# Tuning a helical minibinder against an HsdR N-terminal domain protein

The target is a type I restriction enzyme HsdR N-terminal domain-containing protein from a Saprospiraceae bacterium: MSLAHKAIPLDLLKFKESLNLTKKAGKLYVLDPIRKKLIVMQPEEMVRQLMICYFIQETDFTRNSIQVEKTLRINDLSRRFDIVIYDKQVMPYLLIECKAYGVAISQSVFDQIAVYNMRLNAPFLLVSNGLATYCARMNHETKAYEFLDVIPKGY

The starting 69-residue minibinder is: MIENRKELFRELLDYVREIRRKIKERKPSKEERKKFAAWMRFYVDKQIKYNGLTPEEEERLYKEVDKMV

Modelled complex:
């Protein structure tokens, strides 16, 4: 069941030719430009890599501000985020979760990620499965969030 | 070589069928089905381009993807 809020128009397939693909030992790999390593290209990785292409090509965020599959820790808990964009004070700014394109983004899934983000104090959260993209501004004082119609493209 | 190709074909075929089944349960709109098919076709196209399949295997995969629409 999809979220009631309207998804942000984002056509990640427009970046498909930006992927750096290589055959190695009978398998298809994609070069991750942030981690600078070859990753086996599976469907969920494809969504993540296209999202990285989007942020590198269409936003003012620098490559140095972008981290991929970064584990963030809060006390005795740790959680790996698909993409984390940091601000100029090196604090989490935009937390990004990518799902495979066959996975629905439900309200409960979004809420679970949002609750975790309240502990990290990042002002923005984005969740996408490549077909639907949702972005929210967090209010850490009220522990609430509001959906946006656009993706932050800079500070 | 041949074992890797046959394994890839079976994996891709199983994956396409699994995704189509999961998506059908969501009762997607016509536009959603077109989007799912476009993503699946892109993934299949790249796997074929880089790893190769027989013409028969390619035809079977594309027919399965087209059933999403």
């Amino acid at each position: 069941m999809s979220l009631a809020h309207k998804a942000i128009p984002l056509d990640l397939l427009k970046f498909k030719e930006s992927l750096n693909l290589t055959k190695k030992a009978g398998k298809l790999y994609v070069l991750d430009p942030i981690r600078k390593k070859l990753i086996v290209m599976q469907p969920e990785e494809m969504v993540r890599q296209l999202m990285i292409c989007y942020f590198i090509q269409e936003t003012d965020f620098t490559r140095n501000s972008i981290q991929v599959e970064k584990t963030l820790r809060i006390n005795d808990l740790s959680r790996r985020f698909d993409i984390v964009i940091y601000d100029k004070q090196v604090m989490p700014y935009l937390l990004i979760e990518c799902k495979a394109y066959g996975v629905a983004i439900s309200q409960s899934v979004f809420d679970q990620i949002a609750v975790y983000n309240m502990r990290l104090n990042a002002p923005f959260l984005l969740v996408s499965n490549g077909l639907a993209t949702y972005c929210a501004r967090m209010n850490h004082e009220t522990k609430a969030y509001e959906f946006l119609d656009v993706i932050p493209k800079g500070y | 070589m041949i074992e890797n190709r046959k394994e890839l074909f079976r994996e891709l075929l199983d994956y396409v069928r699994e995704i189509r089944r999961k998506i059908k349960e969501r009762k997607p709109s016509k536009e959603e089905r077109k989007k799912f098919a476009a993503w699946m076709r892109f993934y299949v196209d790249k796997q074929i381009k880089y790893n190769g399949l027989t013409p028969e295997e390619e035809e079977r995969l594309y027919k399965e993807v087209d059933k999403m629409v």

The site is largely hydrophobic. The binder's second helix lays W39, F42 and Y43 across a target surface that includes L13, P43, M46, Y101 and L131, then runs on toward the target's L21 and L28 strands. Its first helix reaches the target's G102 loop.

All structures and binding changes here are computed, not observed in an experiment. Each variant carries mutations in the binder and is compared with the template, the best design up to that point.

## A to G at 38, K to Y at 46

Incorporating A to G at position 38 and K to Y at position 46 is predicted to reduce affinity. The tyrosine reaches only target L21, as lysine did, and binder Q47 loses target L28. Glycine still just grazes target L13 and may destabilize its helix.

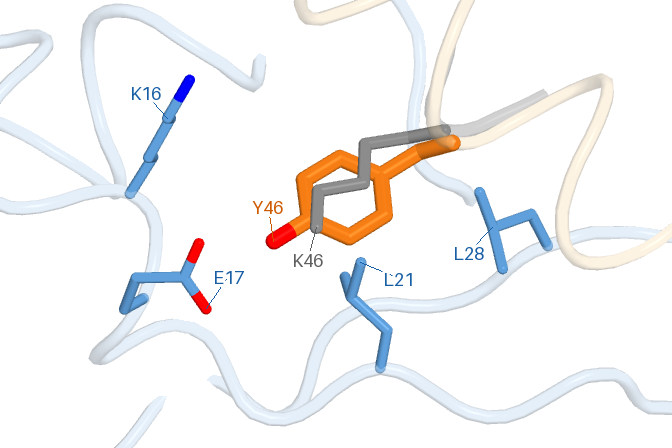
K to Y at binder position 46 near target K16, L21 and L28, with the old side chain gray, the new one orange and target residues blue. In every panel, a dashed line is a polar contact in that particular model; the description keeps to bonds found in a majority of the models.

## K to Q at 22, K to I at 46

The predicted affinity conferred by K to Q at position 22 and K to I at position 46 exceeds the template's. Lysine 46 touched only target L21, whereas isoleucine also packs against L28 and M41, although binder Q47 gives up L28. Position 22 makes no lasting contact either way, so the hydrophobic fit at 46 is the likelier cause. Both mutations enter the template.

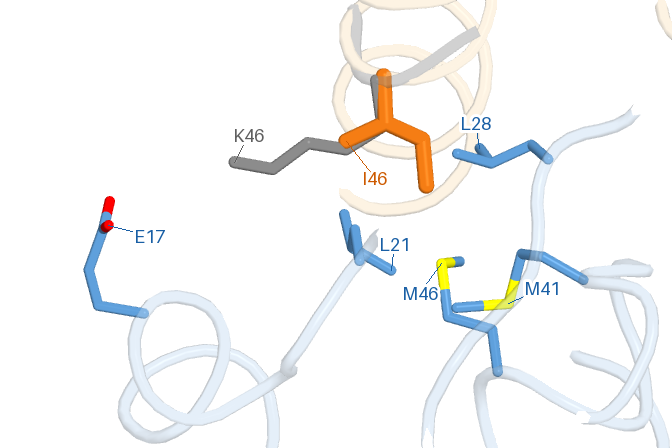
K to I at position 46, with target L21, L28 and M41.

## A to Y at 38, Y to F at 43

It would seem that A to Y at position 38 and Y to F at position 43 leave predicted affinity lower. Binder Y38 packs against target L13 and hydrogen-bonds to K16, while F43 keeps target Q42, P43 and M46. These contacts don't account for the drop.

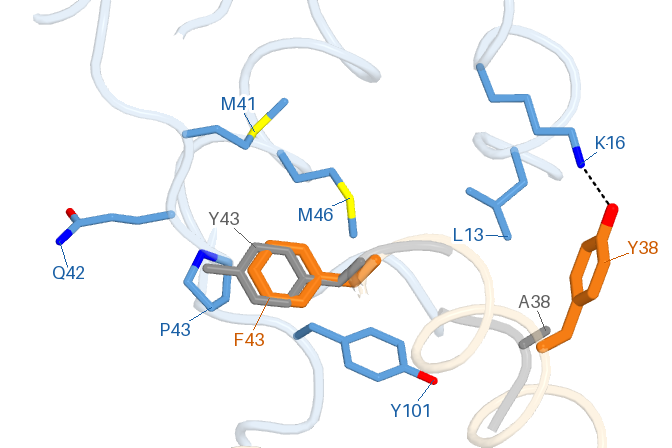
A to Y at 38 and Y to F at 43, with target L13, K16, P43 and M46.

## M to W at 40, Y to L at 50

All told, the variant with M to W at position 40 and Y to L at position 50 is predicted to bind far more weakly. In the template, M40 rests on target Y101, and Y50 covers target L21 and L28 with a backbone hydrogen bond to K23. The variant cannot be placed reliably on the target, so the cause stays open.

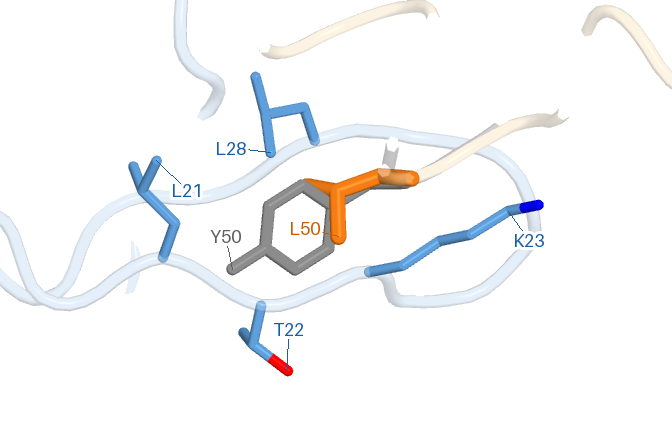
Y to L at position 50, with target L21, K23 and L28.

## F to H at 36, Y to M at 43

Incorporating F to H at position 36 and Y to M at position 43 is expected to reduce affinity. Histidine gains hydrogen bonds to target Y101 but loses G102. Methionine keeps target M46 and gives up Q42 and P43. Binder W39 and I46 also shed some packing, which the new polar contacts apparently don't repay.

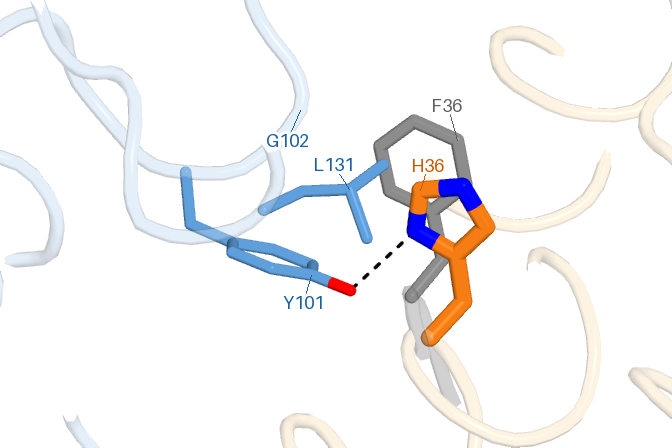
F to H at position 36, with target Y101, G102 and L131.

## F to E at 36, Y to E at 43

The computed affinity conferred by F to E at position 36 and Y to E at position 43 roughly equals the template's. Binder E36 retains only target L131, while E43 touches target M46 and hydrogen-bonds to Y101. Binder Y15 and R26 lose contacts, and N51 gains a hydrogen bond to target K23. The new bonds may offset the lost packing.

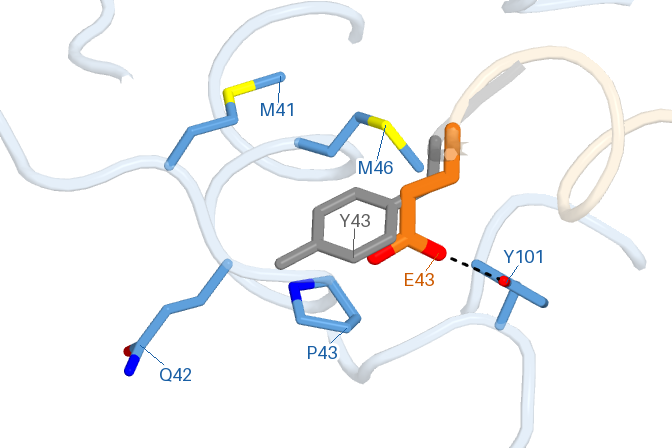
Y to E at position 43, with target P43, M46 and Y101.

## K to W at 35, N to Y at 51

It would seem that K to W at position 35 and N to Y at position 51 leave modelled affinity lower. Both original residues only brushed the target. Now W35 meets target D11, L13, Y101, G130 and L131, and Y51 meets target K23, K27 and L28. However, binder W39 loses target L12 and L131, and Y43 loses Q42, so the added bulk may disturb the core.

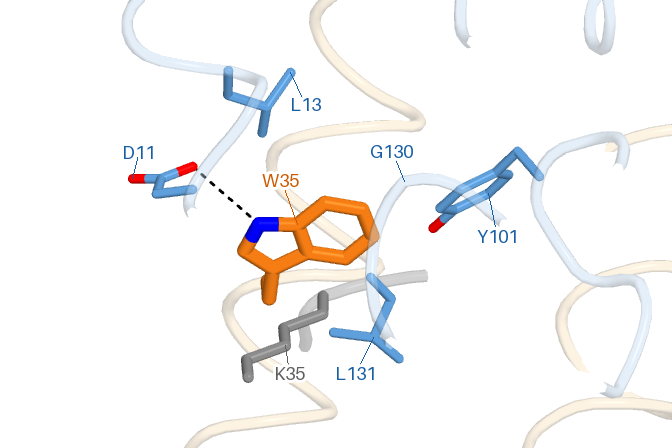
K to W at position 35, with target D11, L13, Y101 and L131.

## I to M at 23, R to Q at 26

All told, the variant with I to M at position 23 and R to Q at position 26 is predicted to bind about as well as the template. Position 23 loses only a faint touch on target G102. Glutamine preserves arginine's hydrogen bond to the G102 backbone and its packing against target A104, suggesting that the charge is dispensable.

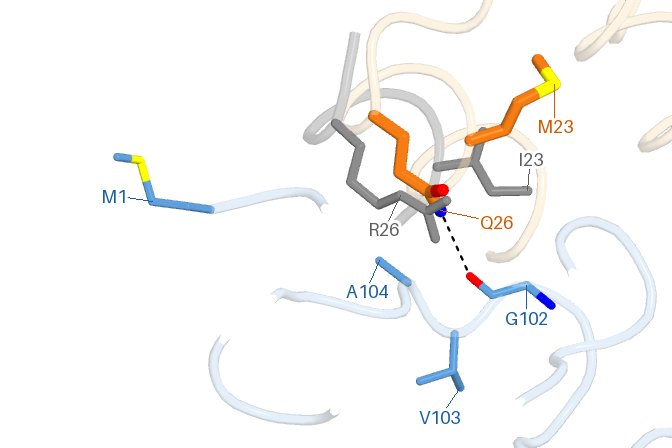
I to M at 23 and R to Q at 26, with target G102 and A104.

## I to N at 23, Y to W at 43

Incorporating I to N at position 23 and Y to W at position 43 is predicted to leave affinity essentially unchanged. Asparagine makes no lasting contact. Tryptophan keeps target Q42, P43 and M46 and adds M41, so there seems to be room for a larger ring but little reward.

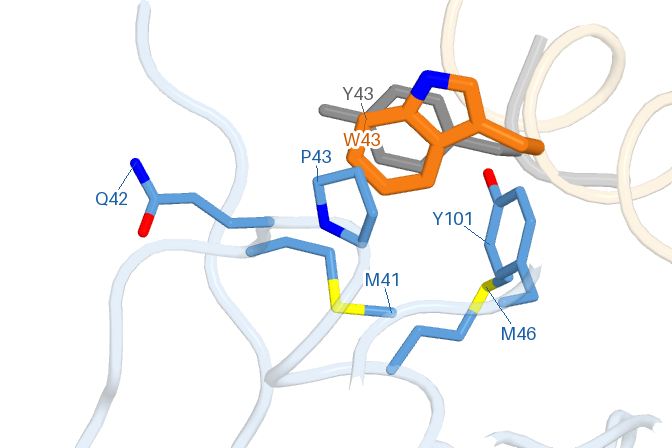
Y to W at position 43, with target M41, Q42, P43 and M46.

## R to N at 26, I to L at 46

The predicted affinity conferred by R to N at position 26 and I to L at position 46 trails the template's. Asparagine, shorter than arginine or glutamine, loses the hydrogen bond to target G102. Leucine keeps target L21 but not L28 or M41, though binder Q47 regains L28. Either loss could contribute.

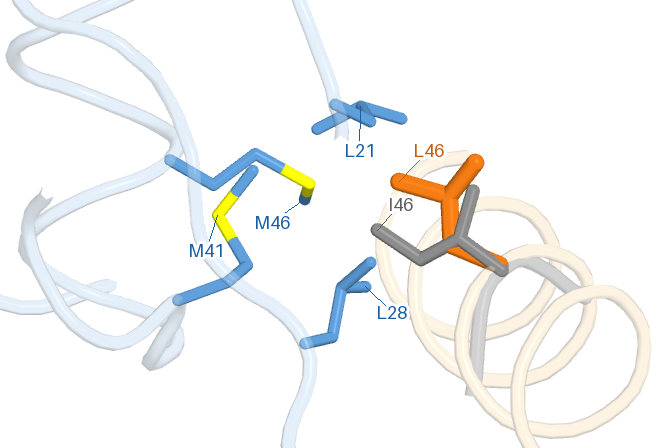
I to L at position 46, with target L21, L28 and M41.

## F to Y at 36, A to R at 38

It would seem that F to Y at position 36 and A to R at position 38 leave computed affinity about where it was. Arginine forms a salt bridge with target D11 and packs against L13. Tyrosine keeps target L131 but trades packing on Y101 and G102 for a backbone hydrogen bond to Y101. Exposed salt bridges often add little, because water competes for both charges.

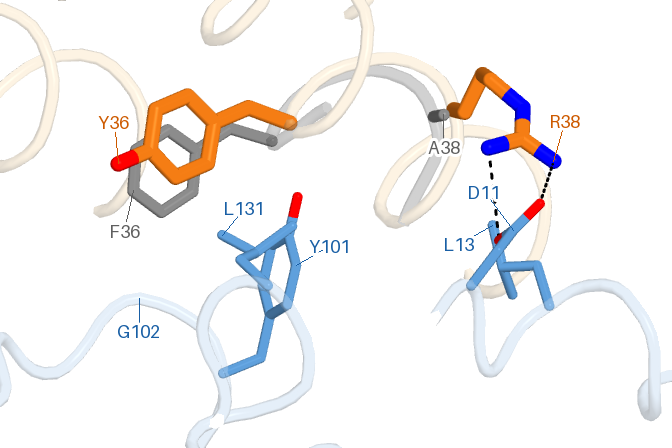
F to Y at 36 and A to R at 38, with target D11, L13, Y101 and L131.

## W to F at 39, Y to M at 43

All told, the variant with W to F at position 39 and Y to M at position 43 is predicted to bind more weakly. The smaller ring at 39 no longer reaches target L12 or V47, and probably underfills the pocket. Methionine again keeps only target M46, so it may share the blame.

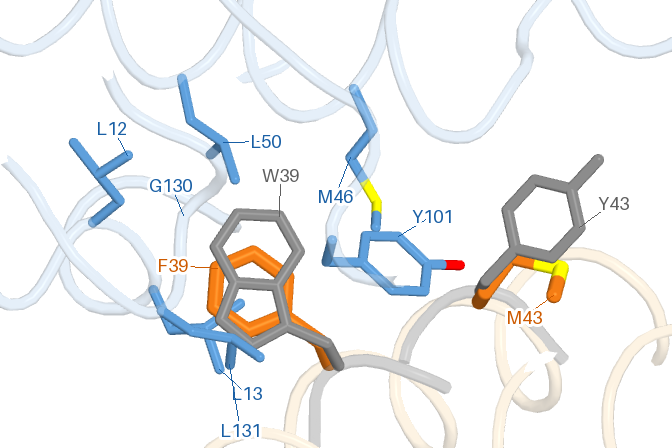
W to F at 39 and Y to M at 43, with target L12, L13, M46 and L50.

## M to L at 40, F to M at 42

Incorporating M to L at position 40 and F to M at position 42 is predicted to reduce affinity. Leucine still rests on target Y101. Methionine keeps target L13, K16 and M46 but misses L19, and binder I46 loses target L28 and M41. The rigid ring at 42 may support the neighboring packing.

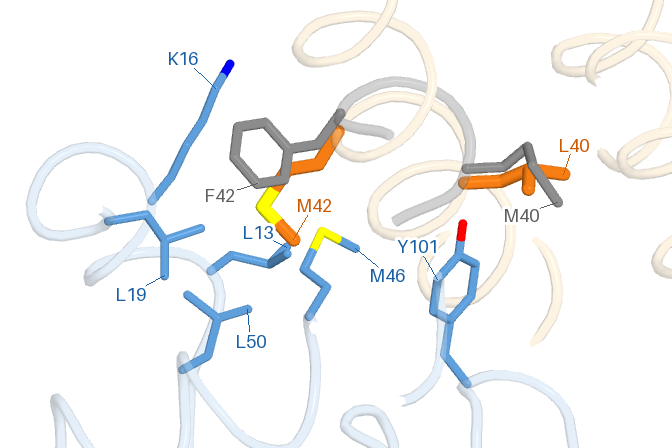
M to L at 40 and F to M at 42, with target L13, L19, M46 and Y101.

## A to I at 38, I to L at 46

The modelled affinity conferred by A to I at position 38 and I to L at position 46 about equals the template's. Position 38 still only skims target L13. Leucine again keeps just target L21, while binder Q47 picks up L28 and Y15 picks up Y101. Leucine is tolerable here, which points toward asparagine 26 as the problem in the earlier pairing.

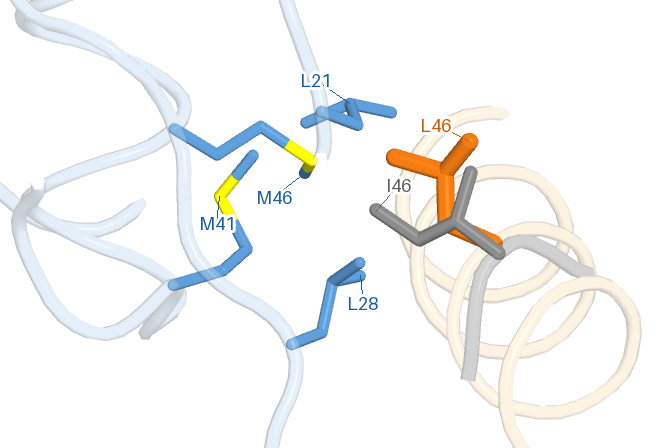
I to L at position 46, with target L21, L28 and M41.

## K to R at 35, Y to N at 43

It would seem that K to R at position 35 and Y to N at position 43 leave predicted affinity about the same. Arginine adds a hydrogen bond to the backbone of target L131. Asparagine loses target Q42 and P43 but, like glutamate, hydrogen-bonds to Y101. That bond, which methionine lacks, may compensate for the missing ring.

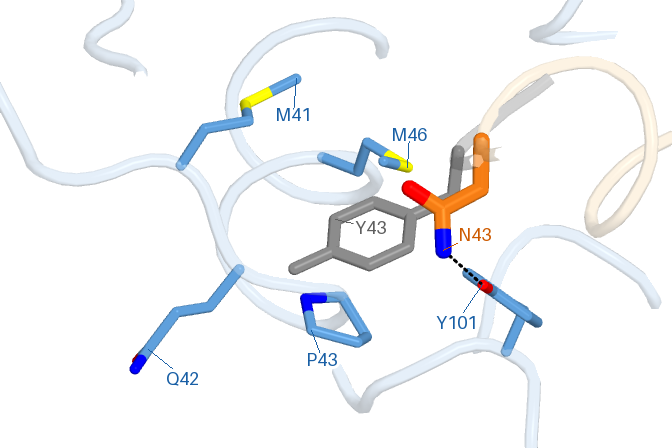
Y to N at position 43, with target P43, M46 and Y101.

## M to F at 40, Y to F at 50

All told, the variant with M to F at position 40 and Y to F at position 50 is expected to bind more weakly. Binder F40 still contacts target Y101, and F50 keeps tyrosine's contacts while adding target T22. Nothing in these contacts explains the decline.

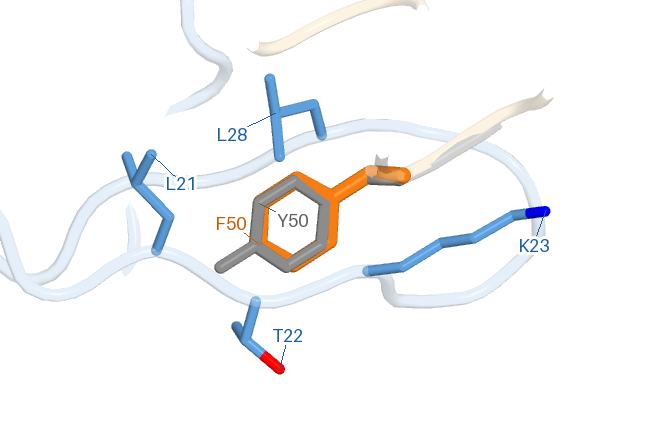
Y to F at position 50, with target L21, T22, K23 and L28.

## Q to H at 47, N to V at 51

Incorporating Q to H at position 47 and N to V at position 51 is predicted to boost affinity greatly. Both old polar residues merely brushed the target. Histidine now packs against target L28, and valine against G26, K27 and L28. Binder Y43 gains target M41, while W39 and M40 shed some contacts. Closer packing around target L28 probably drives the gain, though the two mutations can't be separated. Both enter the template.

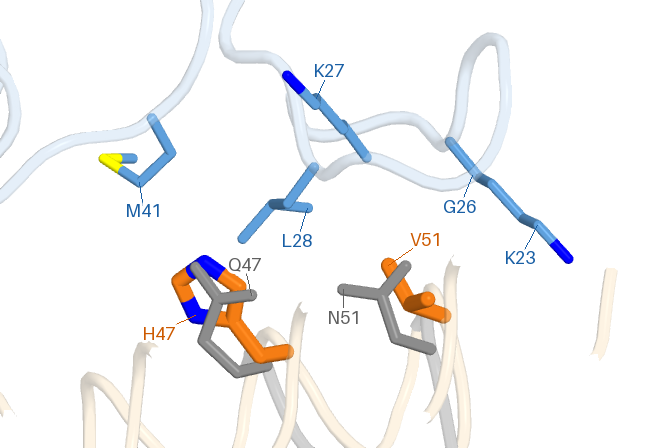
Q to H at 47 and N to V at 51, with target G26, K27 and L28.

## I to A at 46, V to I at 51

The predicted affinity conferred by I to A at position 46 and V to I at position 51 trails the new template's. Alanine hardly reaches target L21 and L28 and loses M41. Isoleucine keeps target K27 but trades G26 and L28 for K23. Both changes uncover target L28, a plausible cause.

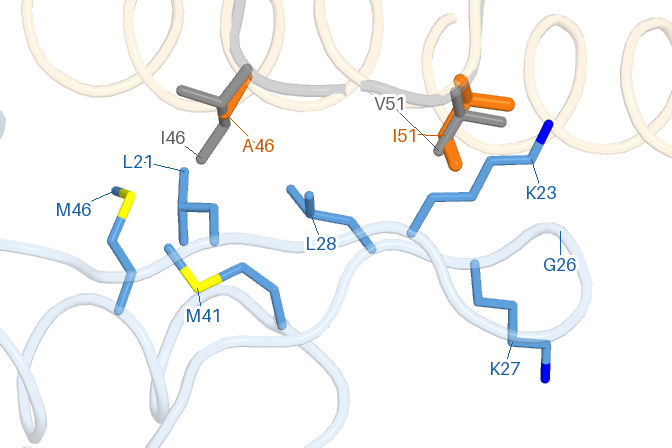
I to A at 46 and V to I at 51, with target L21, K23, L28 and M41.

## Y to W at 15, Y to S at 50

It would seem that Y to W at position 15 and Y to S at position 50 leave computed affinity lower. Tryptophan contacts target P43 just as tyrosine did. Serine makes a backbone hydrogen bond to target K23 but loses the ring's packing on L21, T22 and L28, and binder V51 loses L28 too. That lost packing is the likelier cause.

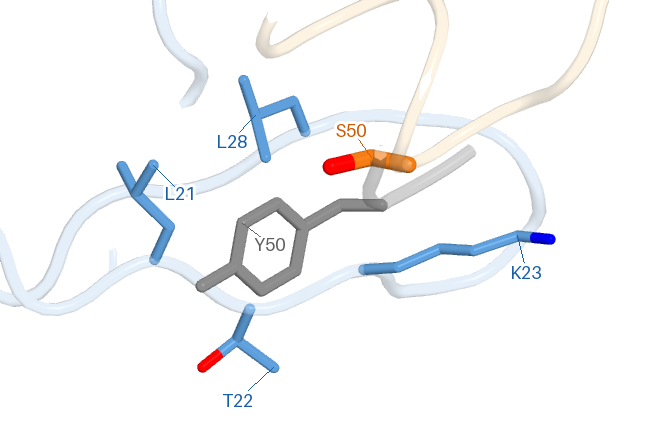
Y to S at position 50, with target L21, T22, K23 and L28.

## What this target wants

The best design carries Q22, I46, H47 and V51. It has a confidently modelled interface and is predicted to bind far more strongly than the start.

Its sequence is: MIENRKELFRELLDYVREIRRQIKERKPSKEERKKFAAWMRFYVDIHIKYVGLTPEEEERLYKEVDKMV

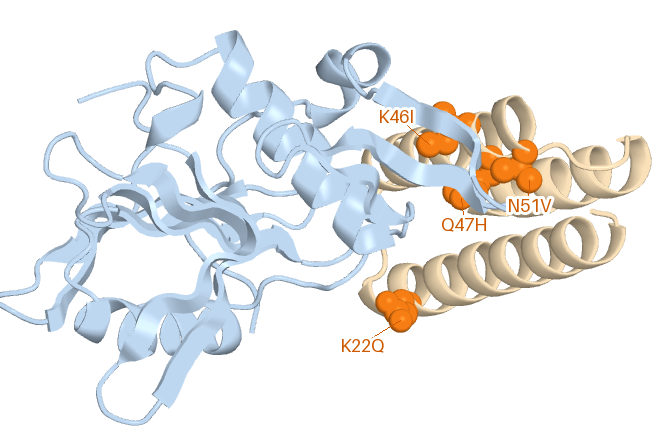
The final complex, with the target pale blue, the binder pale orange and side chains that differ from the start as orange spheres.

The predictions favor a second helix anchored by binder W39, in the pocket around target M46, V47 and L50, with F42 beside it on target L13 and L19. Both improvements add packing on target L28. That patch suits a branched hydrophobe at binder 46, histidine at 47, tyrosine at 50 and a compact valine at 51.

Binder position 43 accepts tyrosine, tryptophan or a polar residue that hydrogen-bonds to target Y101, and position 26 appears to need a donor long enough to reach target G102. Extra contacts from binder 35 and 38 bring no predicted gain.

Since mutations come in pairs, individual preferences remain inferences. With that caveat, the predictions argue against shrinking binder 39, 42 or 50, putting alanine at 46 or methionine at 43, replacing M40, or going larger than valine at 51.